The surface that this nanobody covers on its target, a PqqD family protein from Terasakiella pusilla, runs from a patch of strands across exposed loops to the side of a helix. All structures and outcomes described here come from a computational model and have not been measured.

Target sequence: MSIQESSVILRSDHVLSTEIDDEVVLMHTKNGQYYGLDAISGYIWQKLEAPILVSDLFSQLIQEYQEEEERIRLDSLRLLDKMLTSKLIEIKD

Starting binder: QVQLQESGGGLVQAGGSLRLSCAASGSISSDHTLTWYRQAPGKQREWVATMIGGEALYYASSVEGRFTLSRDNAKNTVYLQMNSLKPEDTAVYYCNLLFYPRNYWGQGTQVTVSS

Modelled complex:
């Protein structure tokens, strides 16, 4: 299953998050893996506190980062797909 | 500019019910996303329930089956019906309205569930 702009996504119930030195660090409680998030991935993670429509997430990213819209969409889809594959987020359609 | 007012909190025994209201001072359209959060003393804020587009309803696993979202468009109000309340539901409940690109927050309403 892949993420589309029409998808609704949220954090997995099996992930704990904390901040260390202003960086978001995640731990997946089922596989014990730790994930350090860069600034963009950390911003995305914080926007997932509640379910969000991916197109709305992209609108917020485009406003925040002042970069070309298509680049933001493509890079963000890649990051979200990685998070989905790592089971850090879920699709709730 | 929209202002949100939560109401309907109070003290209730375990197993009881409460209905929270989130009333907006301005118009709410079906394109808004409304979310309930809660925060107990000394804990991080927790997502409770979300209404996207006036149709899609999502609930945290800890409340699914017990809590129900609904809305009254004529009153610009969204309701959170809370049934089968447990002591662990004790918290200040906040509503949040996302009207892109703005977020609006209410001041919160206290819910206390005694055992």
């Amino acid at each position: 299953m892949s993420i589309q702009e029409s998808s609704v996504i949220l954090r997995s119930d099996h992930v704990l998050s904390t901040e260390i030195d202003d960086e978001v660090v995640l731990m997946h409680t089922k596989n014990g893996q730790y994930y350090g998030l860069d600034a963009i991935s950390g911003y995305i993670w914080q926007k997932l506190e509640a379910p969000i429509l991916v197109s709305d997430l992209f609108s917020q990213l485009i406003q925040e980062y002042q970069e070309e819209e298509e680049r933001i969409r493509l890079d963000s889809l890649r990051l979200l797909d990685k998070m989905l594959t790592s089971k850090l987020i879920e699709i709730k359609d | 500019q929209v202002q949100l007012q939560e109401s309907g909190g109070g003290l209730v025994q375990a197993g009881g019910s409460l209905r929270l209201s989130c009333a907006a001072s301005g118009s709410i359209s079906s394109d808004h996303t409304l979310t309930w959060y809660r925060q107990a003393p000394g804990k991080q804020r927790e997502w409770v329930a979300t209404m996207i587009g006036g149709e899609a309803l999502y609930y945290a696993s800890s409340v699914e089956g017990r809590f129900t979202l609904s809305r009254d468009n004529a009153k610009n109000t969204v309701y959170l019906q809370m049934n089968s309340l447990k002591p662990e539901d004790t918290a200040v409940y906040y509503c949040n309205l996302l009207f892109y690109p703005r977020n609006y927050w209410g001041q919160g309403t206290q819910v206390t569930v005694s055992s």

Residues are numbered sequentially along each chain, not by an antibody scheme. At the outset, the binder's framework residues Tyr37 and Trp47 together cover target Leu10, Glu49, Ala50 and Pro51, while its Arg45 forms a salt bridge with target Glu49 and its Ser61 hydrogen-bonds to target Asp13. The binder's CDR2 loop lies over the strands, and CDR3 reaches the helix. Each variant is made from the best design so far, the incumbent, and compared with it.

## Variant 1: position 58

With methionine in place of Tyr58 in CDR2, the incumbent is predicted to remain the better binder. Both side chains pack against target Val8, Pro51 and Lys92, so the contacts do not explain the decline, though a flat ring may fit this patch better than a flexible chain.

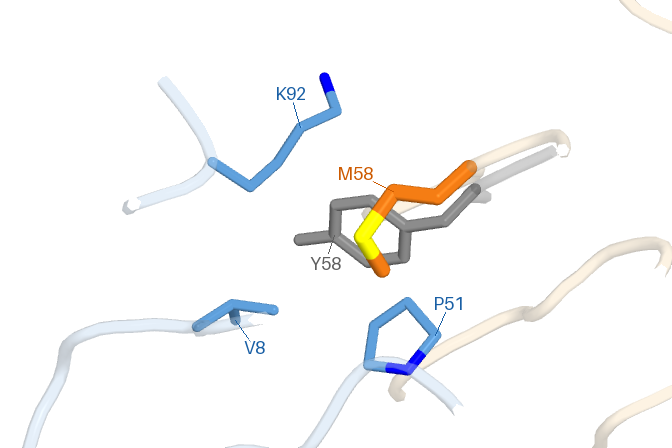
Methionine (new, orange) in place of binder Tyr58 (old, gray), with target Val8, Pro51 and Lys92 (blue). These views use one predicted model apiece and draw its polar contacts as dashes; a bond that most other predictions lack is treated as absent in the text.

## Variant 2: positions 52, 58 and 100

Engineered together, threonine in place of Ile52 and phenylalanine in place of both Tyr58 and Tyr100 greatly loosen predicted binding. The model cannot place this binder reliably. In the incumbent, Ile52 touches target Val8, and Tyr100 lies against target Ser59 and Gln60, hydrogen-bonding to the Ser59 backbone. The edits remove two aromatic hydroxyls and make position 52 more polar, but their effects cannot be separated.

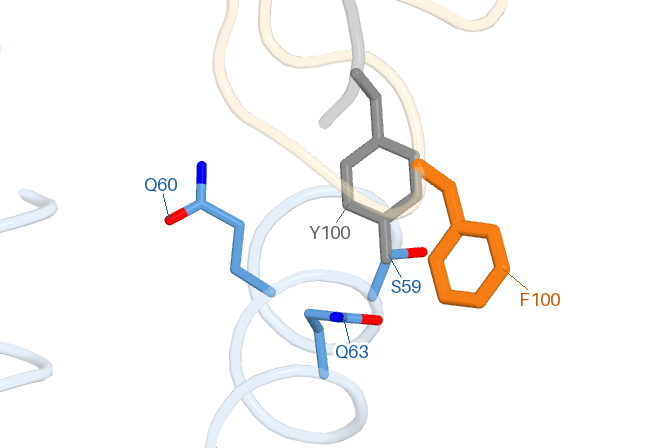
Phenylalanine in place of binder Tyr100, with target Ser59, Gln60 and Gln63.

## Variant 3: position 98

CDR3 receives asparagine in place of Leu98, and the predicted outcome is an improvement. Either residue only grazes target Gln60, but the binder's Tyr100 shifts its packing from target Ser59 to Gln63. The benefit may therefore come indirectly, from how the loop settles. This variant becomes the incumbent.

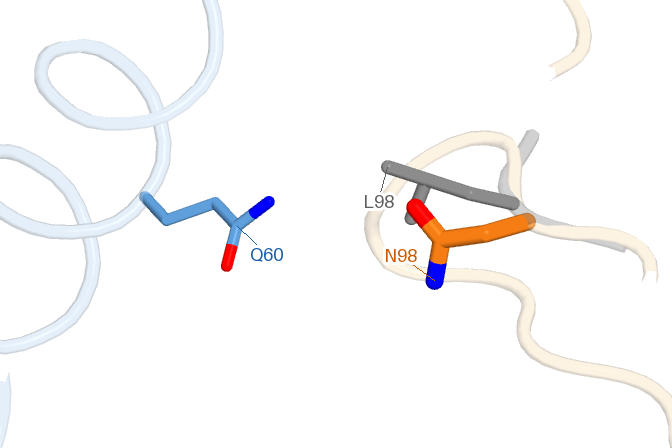
Asparagine in place of binder Leu98, with target Gln60.

## Variant 4: position 33

The variant with serine in place of Thr33 shows poorer modelled binding. Neither residue holds a contact with the target at this CDR1 site. The lost methyl group may help shape the loop, but the edit is dropped without a clear explanation.

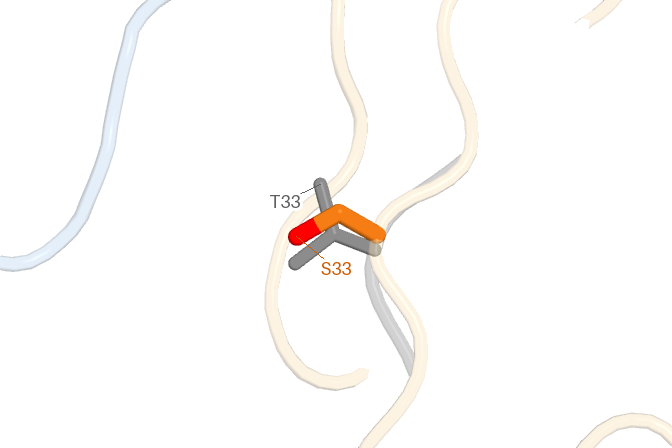
Serine in place of binder Thr33, with no target residue near enough to draw.

## Variant 5: position 31

The expected effect of asparagine in place of Asp31, also in CDR1, is strongly detrimental. Asp31 has no lasting target contact, yet removing its charge leaves the model without a dependable pose. The contacts offer no reason, and Asp31 stays.

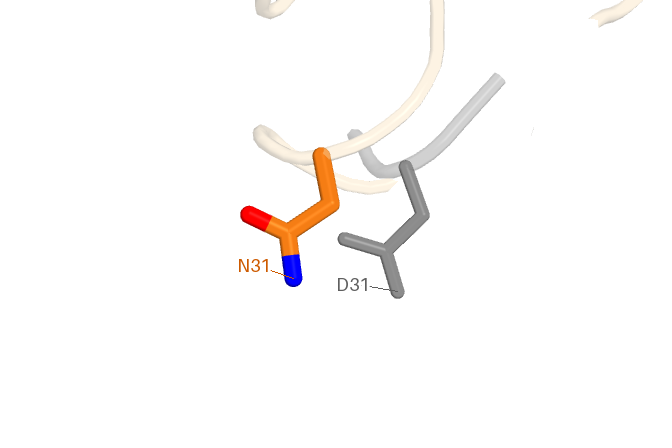
Asparagine in place of binder Asp31, with no target residue in range.

## Variant 6: positions 53, 56 and 99

Arginine in place of Gly53, serine in place of Ala56 and lysine in place of Phe99 together boost predicted binding. Where glycine made no steady contact, CDR2 now lays Arg53 against target Leu53 and forms a salt bridge with target Asp56. Arginine's long stem and positive tip suit such a pairing of hydrophobic and acidic residues. The other two positions stay off the target, so Arg53 is the plausible cause, though it is not tested alone. All three edits carry forward.

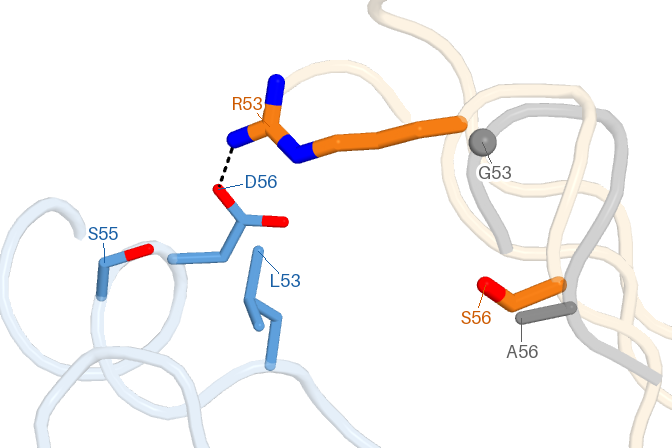
Arginine in place of binder Gly53 and serine in place of binder Ala56, with target Leu53, Ser55 and Asp56.

## Variant 7: positions 98 and 100

If leucine goes in place of Asn98 and glycine in place of Tyr100, the incumbent is predicted to be outperformed. The tyrosine's contacts with target Gln60 and Gln63 pass to the binder's Pro101, and its Asn103 gains a hydrogen bond to Gln60. Leu98 now packs on target Ile52 and Asp56, while binder Ser61 lets go of target Asp13.

Leucine lost to asparagine in variant 3, so its value appears to depend on its surroundings. Removing the bulky ring may let CDR3 settle where leucine can reach the target. Both edits enter the incumbent.

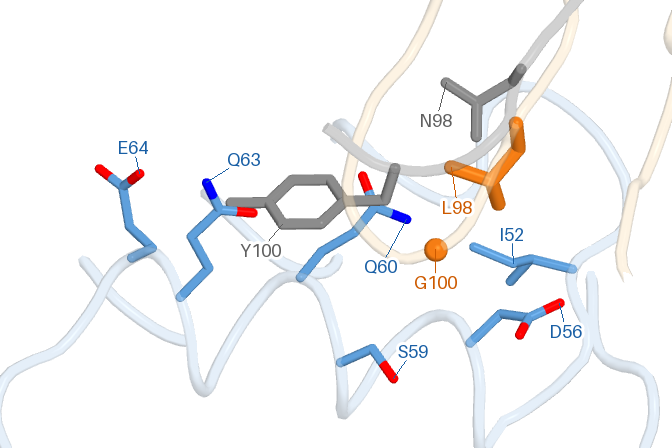
Glycine in place of binder Tyr100 and leucine in place of binder Asn98, with target Ile52, Asp56, Ser59, Gln60, Gln63 and Glu64.

## Variant 8: positions 55 and 103

Engineered into the incumbent, glycine in place of Glu55 and aspartate in place of Asn103 leave predicted binding about the same. Binder position 55 is off the interface. Asp103 keeps the hydrogen bond to target Gln60 and adds a salt bridge with target Lys47, while CDR2 gains contacts with target Leu53, Ser55 and Asp56. An exposed ion pair may barely repay the cost of shedding water. The incumbent stands.

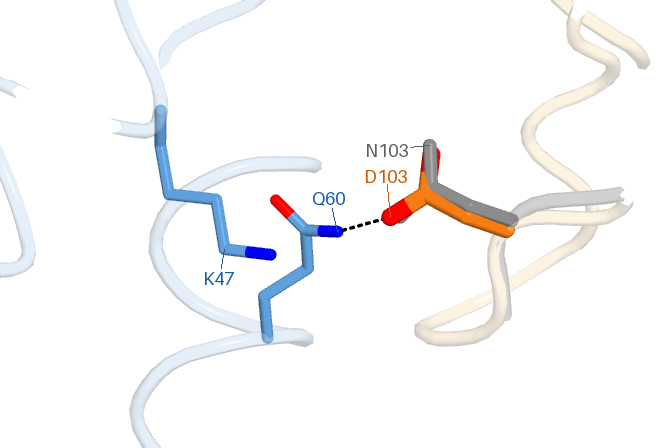
Aspartate in place of binder Asn103, with target Lys47 and Gln60.

## Variant 9: positions 32 and 103

The binder takes aspartate in place of both His32 and Asn103, and the computed outcome is essentially no change. Position 32 stays clear of the target, Asp103 again engages target Lys47 and Gln60, and Pro101 picks up target Ser59. With a different companion edit, the salt bridge still brings no net gain, and neither edit is kept.

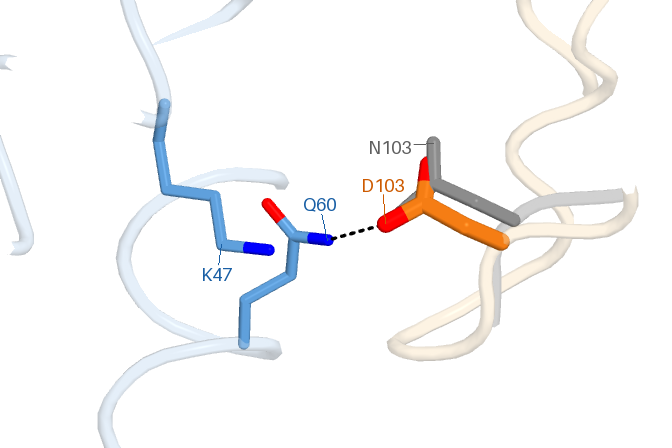
Aspartate in place of binder Asn103, beside target Lys47 and Gln60.

## Variant 10: positions 52, 98 and 103

The variant with tryptophan in place of Ile52, asparagine in place of Leu98 and threonine in place of Asn103 shows far poorer predicted binding. The binder docks differently. Position 52, which in the incumbent meets the target's own Ile52, now lies on target Leu16, Ser17, Thr18, Leu26, Met27 and Tyr34. Asn98 also moves to Tyr34, and Thr103 loses touch. Extensive packing at another site evidently does not make up for the original interface.

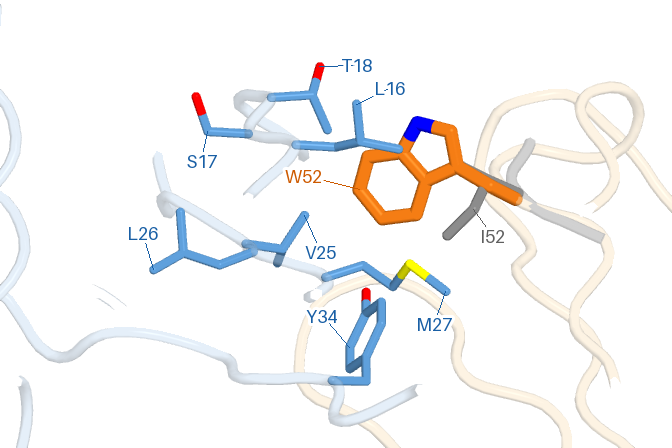
Tryptophan in place of binder Ile52, with the old binder laid onto the new pose, near target Leu16, Ser17, Thr18, Val25, Leu26, Met27 and Tyr34.

## Variant 11: positions 52, 53 and 58

From valine in place of Ile52, serine in place of Arg53 and methionine in place of Tyr58, little effect on affinity is expected. Val52 shifts to target Val8, Met58 keeps the tyrosine's partners, and Ser53 gives up the arginine's contacts. The binder also loses its hold on target Leu10 and Gln60, but gains packing on Pro51 and Ser59 and a hydrogen bond from its Gly100 backbone to Asp56. These gains may offset the losses, and the Arg53 salt bridge appears dispensable here. The incumbent stays.

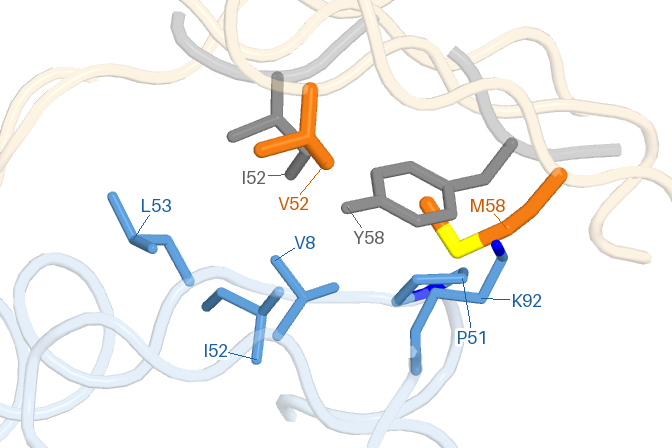
Methionine in place of binder Tyr58 and valine in place of binder Ile52, with target Val8, Pro51, Ile52, Leu53 and Lys92.

## Variant 12: positions 52 and 98

Threonine in place of Ile52 and aspartate in place of Leu98 sharply reduce modelled binding. Both positions lose their packing on target Ile52, and the binder's Pro101 and Asn103 release target Gln60. Polar groups are probably poor cover for this hydrophobic spot, and Asp98 may also be repelled by target Asp56.

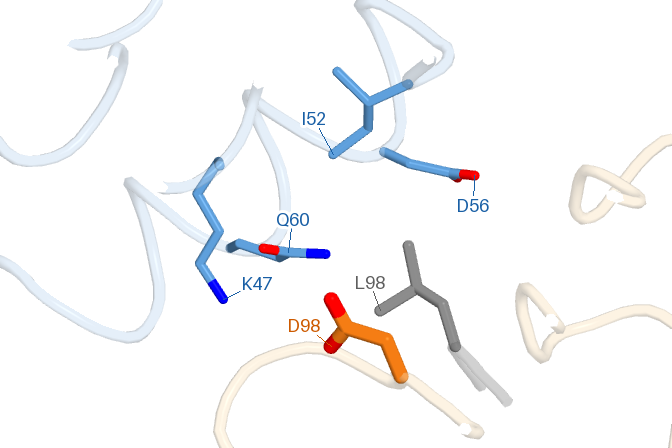
Aspartate in place of binder Leu98, with target Lys47, Ile52, Asp56 and Gln60.

## Variant 13: positions 50, 53 and 98

With methionine in place of Thr50 and glutamine in place of both Arg53 and Leu98, the incumbent is predicted to be much the better binder. In CDR2, Met50 packs on target Ala50 and Pro51, which threonine only brushed, and Gln53 keeps target Leu53 but lacks the salt bridge. Gln98 merely skims target Gln60. Packing on target Ile52 and Leu10 is lost, as is Pro101's on Gln60, which probably outweighs what methionine adds.

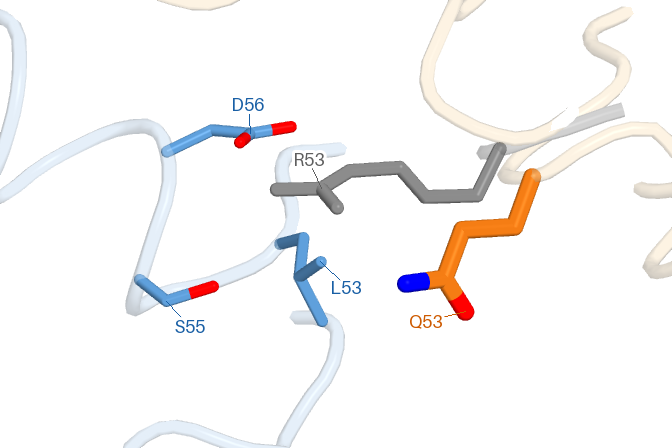
Glutamine in place of binder Arg53, with target Leu53, Ser55 and Asp56.

## Variant 14: positions 52, 53 and 103

Engineered together, glutamate in place of Ile52, lysine in place of Arg53 and arginine in place of Asn103 severely loosen predicted binding. No trustworthy pose emerges. Judging from the incumbent, glutamate would bring charge against target Ile52 and arginine would approach the like charge of target Lys47, though neither can be singled out.

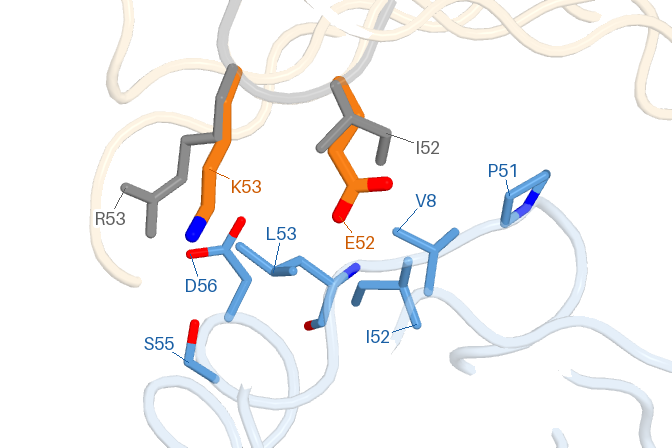
Glutamate in place of binder Ile52 and lysine in place of binder Arg53, laid onto the earlier pose, with target Val8, Pro51, Ile52, Leu53, Ser55 and Asp56.

## Variant 15: positions 52 and 58

CDR2 receives phenylalanine in place of Ile52 and leucine in place of Tyr58, and the predicted outcome is roughly no change. Phe52 spreads over target Val8, Pro51 and Ile52, while Leu58 keeps Pro51 and Lys92 but releases Val8. Binder Arg53 adds contacts with target Ser55 and Asp56, whereas Trp47 leaves target Leu10 and Leu98 leaves target Ile52. Hydrophobic coverage seems to be redistributed without gain, and the incumbent remains.

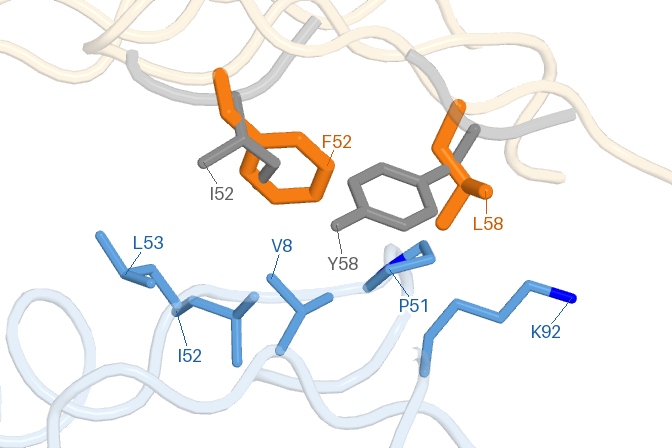
Phenylalanine in place of binder Ile52 and leucine in place of binder Tyr58, with target Val8, Pro51, Ile52, Leu53 and Lys92.

## Variant 16: positions 35 and 103

The variant with valine in place of Thr35 and phenylalanine in place of Asn103 shows poorer computed binding. Val35, in CDR1, sits more firmly on target Ala50. Phe103 rests on target Gln60 without the hydrogen bond, and Pro101 loses that same partner. A ring may suit this polar site less well, although the valine could share responsibility.

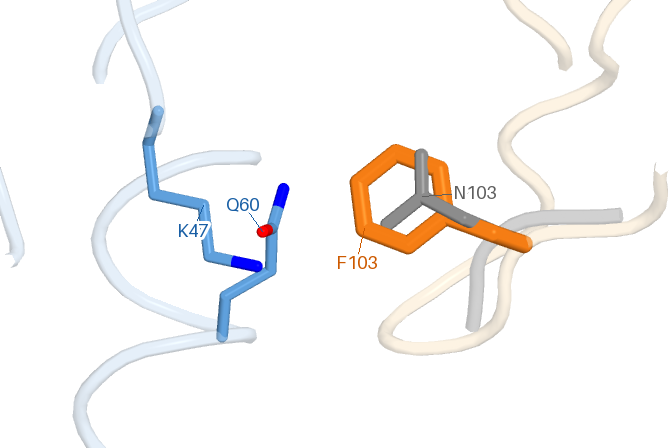
Phenylalanine in place of binder Asn103, with target Lys47 and Gln60.

## Variant 17: positions 50, 53 and 103

The expected effect of phenylalanine in place of Thr50, histidine in place of Arg53 and serine in place of Asn103 is highly detrimental. Phe50 reaches target Val8 and Pro51, but binder Tyr58 loses Val8, and binder Ile52 slides from target Ile52 to Leu53. His53 and Ser103 hold no contacts. Variant 11 tolerates similar losses at those two positions, so crowding by Phe50 is a reasonable suspicion.

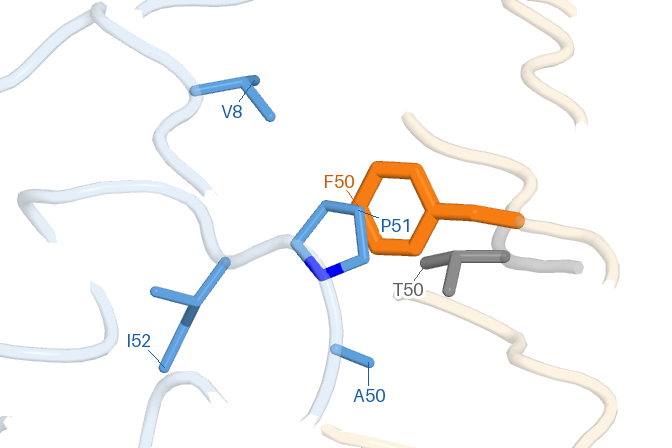
Phenylalanine in place of binder Thr50, with target Val8, Ala50, Pro51 and Ile52.

## Variant 18: positions 33 and 101

Aspartate in place of Thr33 and glutamate in place of Pro101 greatly reduce predicted binding, and the pose becomes uncertain. In the incumbent, Thr33 brushes target Asp56 and Pro101 packs on target Gln60 and Gln63. The edits bring negative charge toward an acidic helix and remove proline's rigidity, and either change could be harmful.

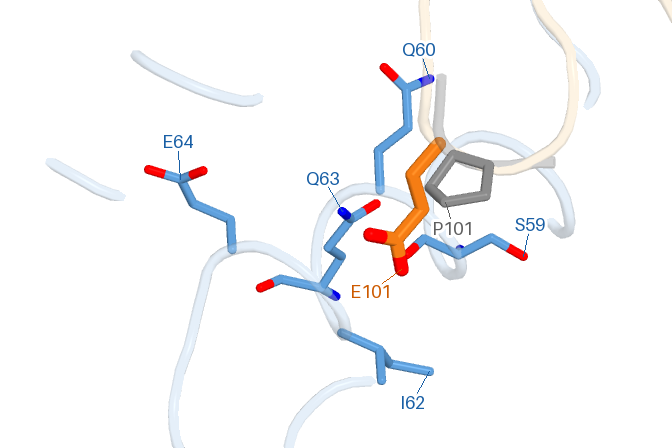
Glutamate in place of binder Pro101, laid onto the earlier pose, with target Ser59, Gln60, Ile62, Gln63 and Glu64.

## What the target asks of a binder

The best design is variant 7, which is predicted to bind far better than the starting binder and has a confidently modelled interface. It differs from the start by Arg53, Ser56, Lys99 and Gly100, with Leu98 restored.

Final binder: QVQLQESGGGLVQAGGSLRLSCAASGSISSDHTLTWYRQAPGKQREWVATMIRGESLYYASSVEGRFTLSRDNAKNTVYLQMNSLKPEDTAVYYCNLLKGPRNYWGQGTQVTVSS

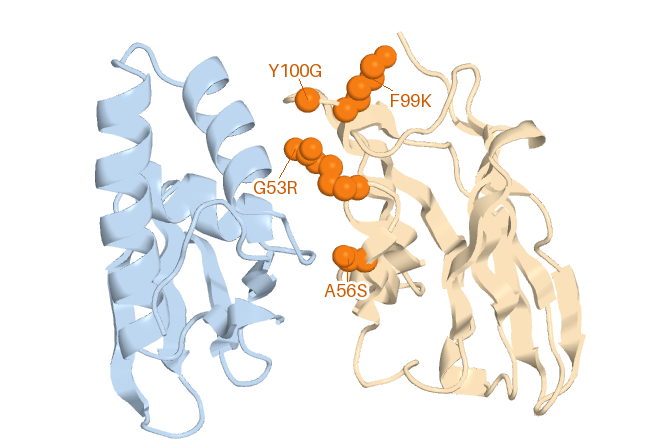
The final complex, with the target pale blue, the binder pale orange and side chains that differ from the start as orange spheres.

The predictions favor hydrophobic cover for target Val8, Pro51 and Ile52. Tyrosine at binder position 58 and isoleucine at 52 provide it, with other hydrophobic combinations only matching them, and Leu98 joins in when accompanied by Gly100. The framework's Tyr37, Arg45 and Trp47, never varied, hold the region around target Glu49 and Ala50. Along the helix and the loop leading into it, the favored binder has arginine at 53 for target Leu53 and Asp56, proline at 101 for Gln60 and Gln63, and asparagine or aspartate at 103 to hydrogen-bond with Gln60.

The predictions argue against altering binder Asp31 or Thr33, despite their scant contact with the target. With less certainty, because the edits come in groups, they also disfavor polar residues or tryptophan at binder position 52, bulky residues at 50, and added negative charge facing target Asp56 and its helix.